# Point mutations in a nanobody against the RutC family protein PH0854

The target is the RutC family protein PH0854 from Simkania.

Target sequence: MSEIQFVETNEAAQPLGHYSQAVIHNGVVYVATQLGIVPSKPIVVGSIEEQTYAALSNVQAILHAAGSDLTKVLKITIYLSDIQLWEQVNTVYMQFFKDHKPARGVIPCGTFHKGFQIAIDTIASL

Starting nanobody, numbered sequentially along the chain: QVQLVESGGGLVQAGGSLRLSCAASGSTFNIYEMGWYRQAPGKQRELVAAINVFGRLEYADSVKGRFTLSRDNAKNTVYLQMNSLKPEDTAVYYCNVHKRRDYWGQGTQVTVSS

Here is the predicted structure of the unmutated complex.
Amino acid sequence: MSEIQFVETNEAAQPLGHYSQAVIHNGVVYVATQLGIVPSKPIVVGSIEEQTYAALSNVQAILHAAGSDLTKVLKITIYLSDIQLWEQVNTVYMQFFKDHKPARGVIPCGTFHKGFQIAIDTIASL
Amino acid sequence: QVQLVESGGGLVQAGGSLRLSCAASGSTFNIYEMGWYRQAPGKQRELVAAINVFGRLEYADSVKGRFTLSRDNAKNTVYLQMNSLKPEDTAVYYCNVHKRRDYWGQGTQVTVSS
């Protein structure tokens, strides 16, 4: 019996490389970094709000496929190409998390694949 | 699953107007885009208009200036106001919702007589 479980779902953006959408080990879900890619549509870099919505929607879909949900997020790390985008990101973020307050990092960094401005890493419990 | 309820089609004289509506219900979180496609007999289904969750609009060139798509976010409902209708607009109009894939309504007939 494998101690590591691998998560796959068509409900979220498909991997663009050699990785799984998430892995599960010892009751913890490790979600691969999510960009603002809308599943089953051409890759288009939208507004920062559109990117944030799509990225969080991918996280939520992957967590549901793992048997988890957003209320079980332990740590979320939000990487931004420009920290000045945070207020717009936060407006969308609050709509997804509502009353749940996971441990959170917000990290300014360089640009992402194809010019995306946000990437989201998530760790959740089962 | 997303359920779609369409209304507003019918028969109209050329130059007239119709208003289509489509309400989405069921599992409606994470809807990225809603809109309308149409299919005339013997032709492929084509985009008419789409609106995403933040209000970004896309129209087919053949309907720009004549059709207006709007969305009521609270009700997950889109409205297609069709003005200056032409016989070439005659088709079955399908509501579309994109979540992680496309969901389709049953279609509503729009017939524009000359």

All structures and binding outcomes here come from computation, not measurement.

Trial 1. In this model, F29D in CDR1 appears to leave the binder better at binding the target. The starting design has no reliable pose, so there are no earlier contacts to compare, and D29 itself makes no consistent contact with the target. The contacts therefore do not explain the gain, which may be an indirect effect on the loop. The F29D variant becomes the reference.

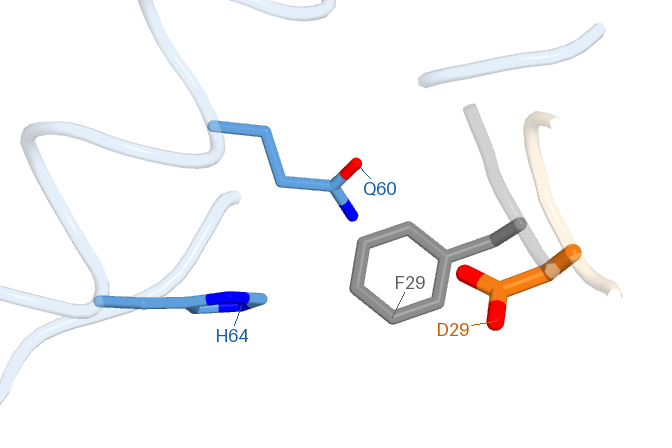
F29D near target Q60 and H64, with the old side chain in gray, the new one in orange and target residues in blue. In every panel, a dashed line is a polar contact in that particular model; the text follows the consensus of the predictions, so the two can differ.

Trial 2. Grafting I31M onto CDR1 of the reference leaves its predicted grip on the target about the same. The backbone of I31 forms a hydrogen bond to target Y53, whereas M31 only grazes that residue. The reduced contact carries no evident cost, perhaps because methionine preserves the hydrophobic character of the position. The reference keeps I31.

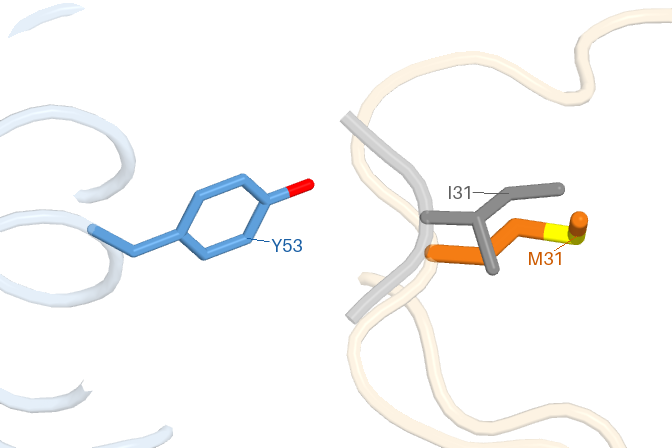
I31M with target Y53.

Trial 3. The modelled interaction of the R56Q variant loses a great deal of strength against the reference. R56, in CDR2, forms a salt bridge with target E50, and with glutamine in its place the binder has no dependable pose. Glutamine is polar but neutral and shorter, which suggests that the charge and reach of arginine matter here. The mutation is dropped.

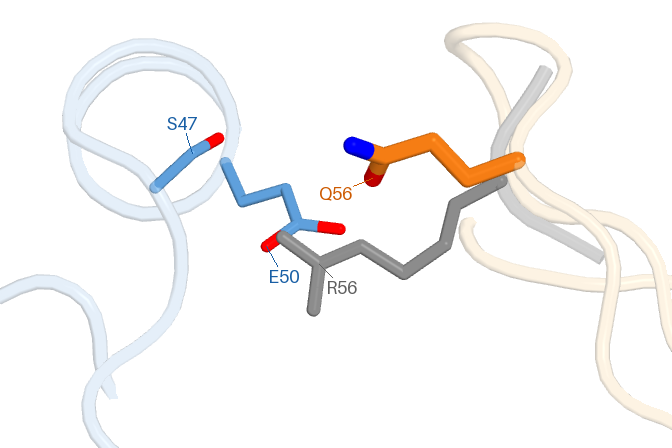
R56Q with target S47 and E50.

Trial 4. F54W, in CDR2, appears to leave the binder far worse at binding in the model. F54 packs against target E49, E50, Y53 and V92, all of them in helices, while the W54 variant cannot be placed with confidence. Tryptophan is also aromatic, but its double ring may be too large for a site that fits phenylalanine. F54 stays.

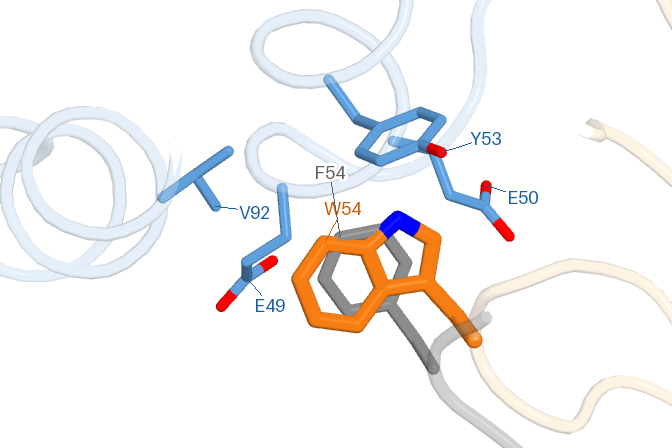
F54W with target E49, E50, Y53 and V92.

Trial 5. Introducing F54H into the reference greatly loosens its predicted grip. The packing of F54 against target E49, E50, Y53 and V92 again gives way to an uncertain pose. Histidine is a smaller, more polar ring, and it probably suits the nonpolar surfaces of the target's tyrosine and valine less well. A flat ring alone does not seem sufficient, and the reference is unchanged.

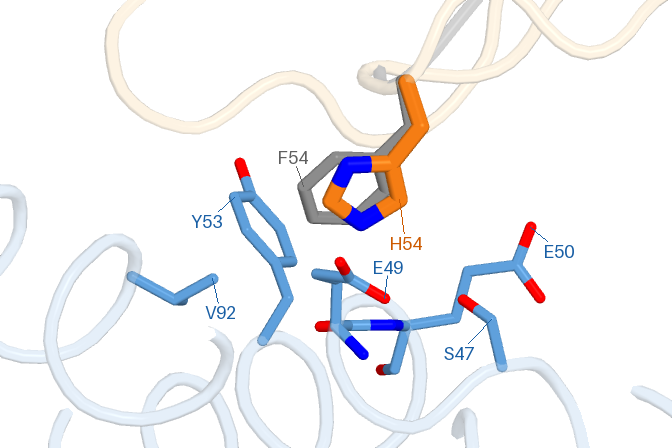
F54H, laid onto the earlier design's pose, with target S47, E49, E50, Y53 and V92.

Trial 6. The computed interaction of the R56W variant is much weaker than that of the reference. Tryptophan cannot reproduce the salt bridge from R56 to target E50, and no reliable pose emerges. A polar residue and a bulky aromatic one have now given the same result, pointing to the lost positive charge as the likely common cause. R56 is retained.

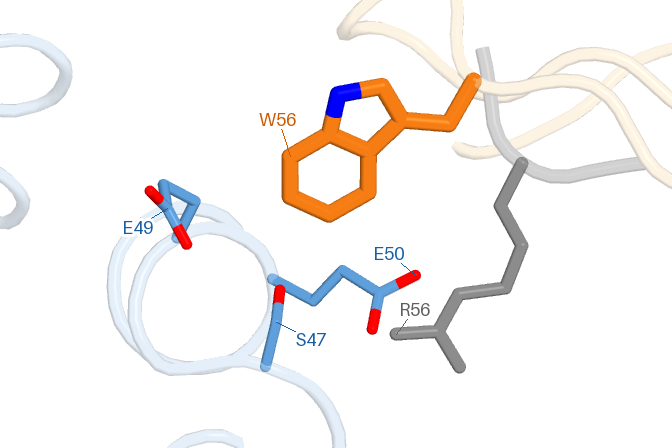
R56W with target S47, E49 and E50.

Trial 7. In the model, F54S leaves the binder worse at binding the target. Serine is too small to cover the surface that F54 occupies on target E49, E50, Y53 and V92, and the variant's placement is uncertain. The loss is milder than with tryptophan or histidine, a difference the contacts do not explain. The mutation is not carried forward.

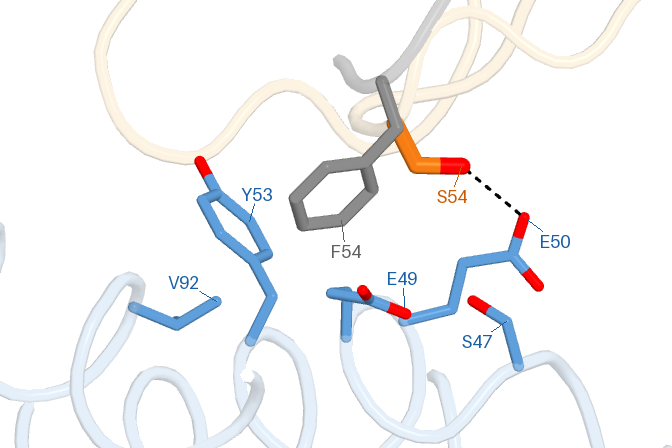
F54S with target S47, E49, E50, Y53 and V92.

Trial 8. Grafting Y32W onto CDR1 greatly improves the predicted grip on the target. Y32 packs against target V38 and Y53, and W32 keeps both contacts while adding K41 and E50. The larger ring thus spans the target's loop residues V38 and K41 and its helical residues E50 and Y53. This broader packing plausibly accounts for the gain. The variant, carrying F29D and Y32W, becomes the reference.

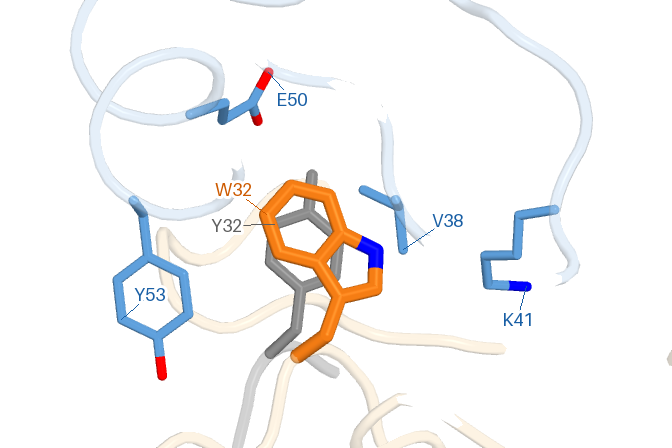
Y32W with target V38, K41, E50 and Y53.

Trial 9. The modelled interaction of the E33L variant loses strength against the reference. E33, in CDR1, forms a salt bridge with target K41, which the uncharged L33 only brushes. Binder D102 picks up a salt bridge to that lysine, but W32 no longer packs against it, and the backbone hydrogen bond from binder I31 to target Y53 is lost. The substitute ion pair apparently does not make up for the disturbance across CDR1. E33 stays.

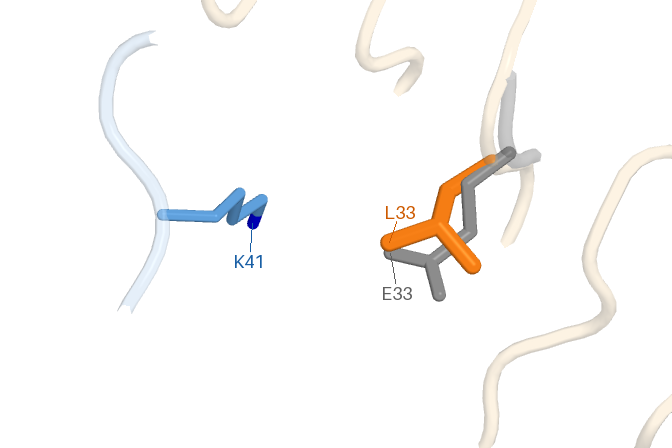
E33L with target K41.

Trial 10. R100Y, in CDR3, appears to leave the binder better at binding in this model. R100 packs against target E11 and A61 and forms a salt bridge with E11. Y100 gives up that bridge and the A61 contact, but still packs against E11 and adds packing on target P39 and a backbone hydrogen bond to target S40. Binder N30 also gains contact with target S57. Aromatic rings sit well against proline, and the closer engagement of this target loop seems to outweigh the lost charge pair. R100Y joins F29D and Y32W in the reference.

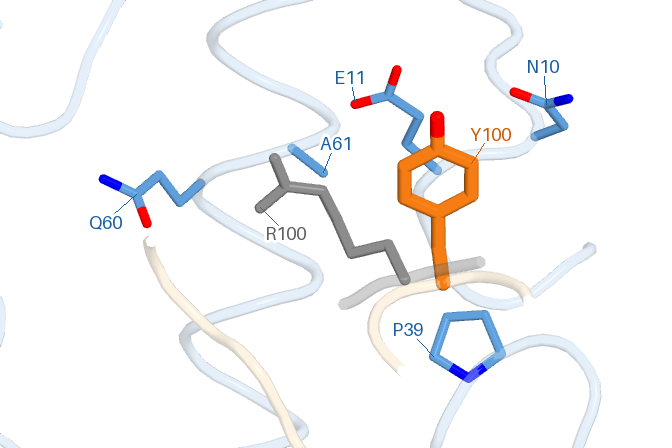
R100Y with target N10, E11, P39, Q60 and A61.

Trial 11. Adding V53D to CDR2 sharply loosens the predicted grip on the target. Binder V53 packs against target Y53, whereas the D53 variant has no trustworthy pose. Aspartate replaces a nonpolar contact with a charge that is costly to shield from water, and it may also be repelled by the target's nearby glutamates. The reference keeps V53.

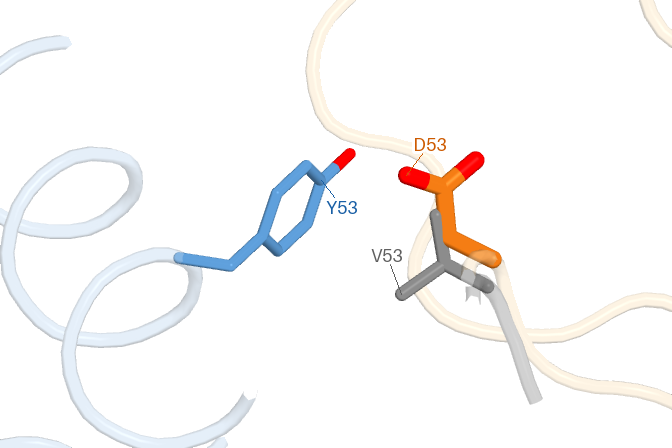
Binder V53D with target Y53.

Trial 12. The computed interaction of the F54R variant falls far below that of the reference in strength. Arginine could in principle pair with target E49 or E50, yet the packing of F54 on these residues, Y53 and V92 is replaced by no dependable pose. Together with the tryptophan, histidine and serine variants, this suggests that the site favors a nonpolar ring of phenylalanine's size despite its acidic neighbors. F54 is retained.

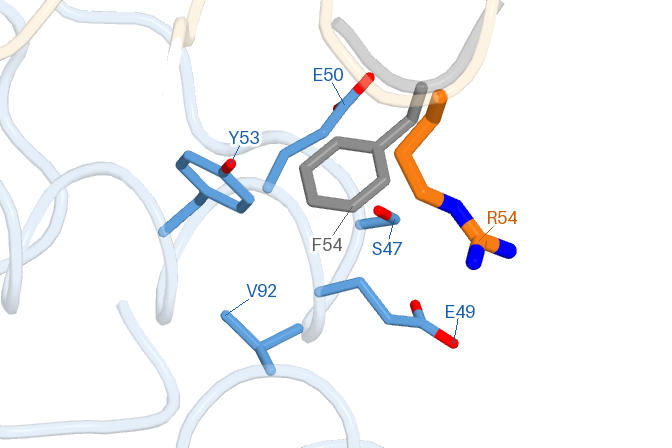
F54R with target S47, E49, E50, Y53 and V92.

Trial 13. In this model, R101W in CDR3 appears to leave the binder worse at binding the target. R101 makes only slight contact with target S40, while W101 packs against target N10 and E11. The added packing does not explain the decline. Those polar loop residues may be poor partners for tryptophan, or the positive charge may help near an acidic surface. The mutation is dropped.

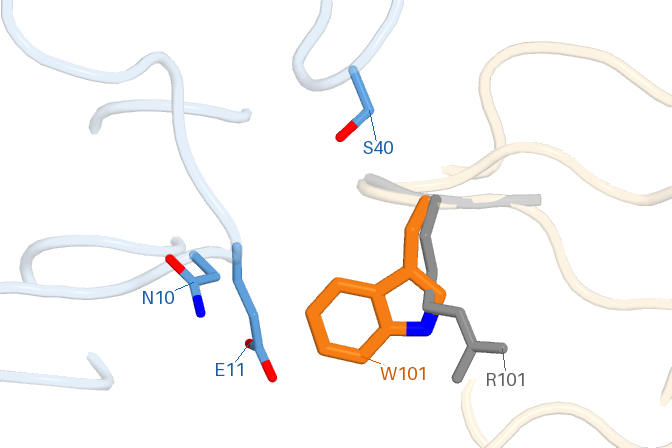
R101W with target N10, E11 and S40.

Trial 14. Grafting I31N onto the reference greatly loosens its predicted grip. I31 hydrogen-bonds to target Y53 through its backbone, which asparagine could also do, but the N31 variant cannot be positioned reliably. Since methionine is tolerated here in an earlier reference, a hydrophobic side chain may be what supports this part of CDR1. I31 stays.

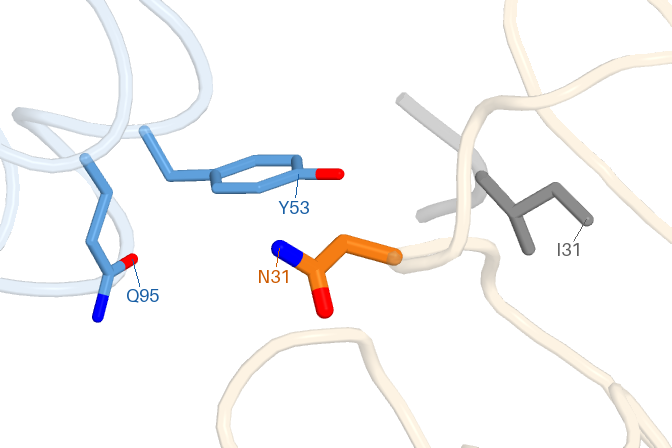
I31N, laid onto the earlier design's pose, with target Y53 and Q95.

Trial 15. The modelled interaction of the N30D variant loses strength against the reference. N30, in CDR1, packs against target S57 and forms a hydrogen bond with target Q60, whereas D30 only skims Y53, S57 and Q60. The two side chains have almost the same shape, so the likely cause is the loss of the amide's hydrogen-bond donor or the arrival of a negative charge beside binder D29. The reference is unchanged.

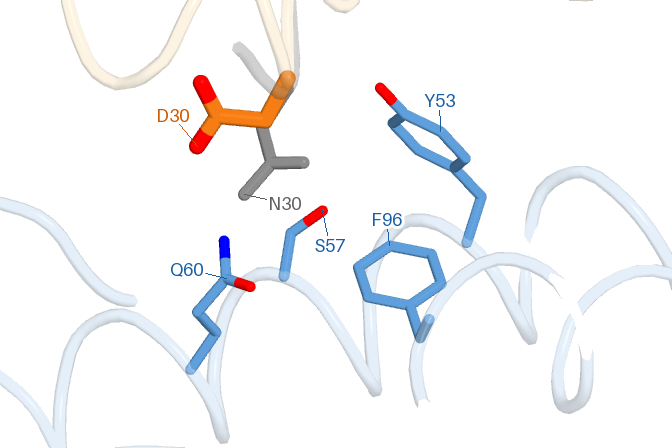
N30D with target Y53, S57, Q60 and F96.

Trial 16. H98M, in CDR3, appears to leave the binder far worse at binding in the model. H98 forms a hydrogen bond to the backbone of target P39 and packs against S40 and K41. M98 keeps the packing but has no side-chain donor for the hydrogen bond. That bond therefore seems important for holding the target loop, and filling the space is not enough. H98 is retained.

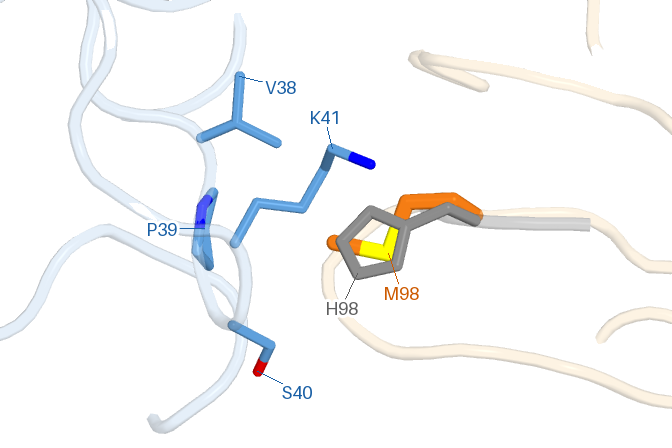
H98M with target V38, P39, S40 and K41.

Trial 17. Introducing K99D into CDR3 greatly loosens the predicted grip on the target. K99 lightly touches target V38 and P39, D99 just grazes V38, and binder N30 loses its packing on target S57. These small changes do not explain so large a loss. The charge reversal may alter the shape of CDR3 or its attraction to an acidic target surface. The reference keeps K99.

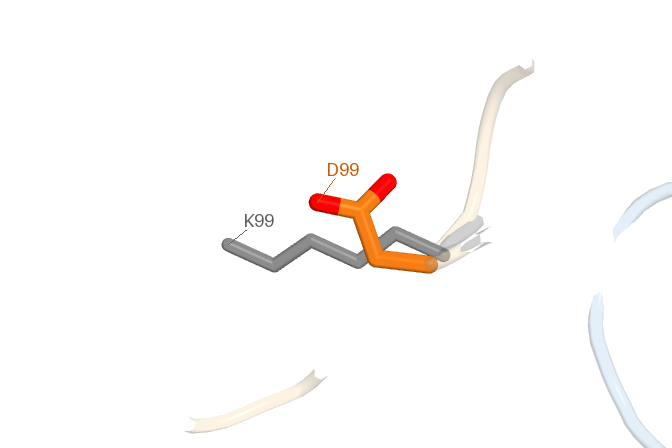
K99D, with no target residue close enough to be drawn.

The best design overall is the variant from trial 10, carrying F29D, Y32W and R100Y. It is predicted to bind far better than the starting nanobody and, unlike it, has a confidently modelled interface.

Final sequence: QVQLVESGGGLVQAGGSLRLSCAASGSTDNIWEMGWYRQAPGKQRELVAAINVFGRLEYADSVKGRFTLSRDNAKNTVYLQMNSLKPEDTAVYYCNVHKYRDYWGQGTQVTVSS

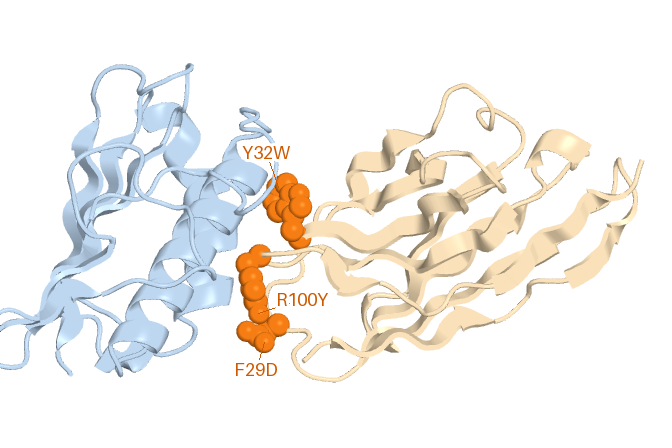
The final complex, with the target in pale blue, the binder in pale orange and the side chains that differ from the start as orange spheres.

The predictions favor a binder that engages both the target's helical surface around E50 and Y53 and its loop from V38 to K41. On the helical side, they favor phenylalanine at binder position 54, a small nonpolar residue at 53, a positive charge at 56 facing target E50 and a neutral amide at 30 facing target Q60. Binder N52 also hydrogen-bonds to target E50, although no trial tests it. Position 31 appears to prefer a hydrophobic side chain, and a large aromatic ring at 32 links the two target regions.

On the loop side, the predictions favor an acidic residue at binder position 33 for target K41, a hydrogen-bond donor such as histidine at 98 for the backbone of target P39, and tyrosine at 100 against target E11 and P39. They also prefer aspartate to phenylalanine at 29, without a direct contact to account for it.

The predictions disfavor changing the size or polarity of binder F54, removing the charges at 33 and 56, placing asparagine at 31, and introducing aspartate at 30, 53 or 99. Extra aromatic bulk is favored only selectively: tryptophan helps at 32, where it extends existing packing, but lowers predicted binding at 54, 56 and 101.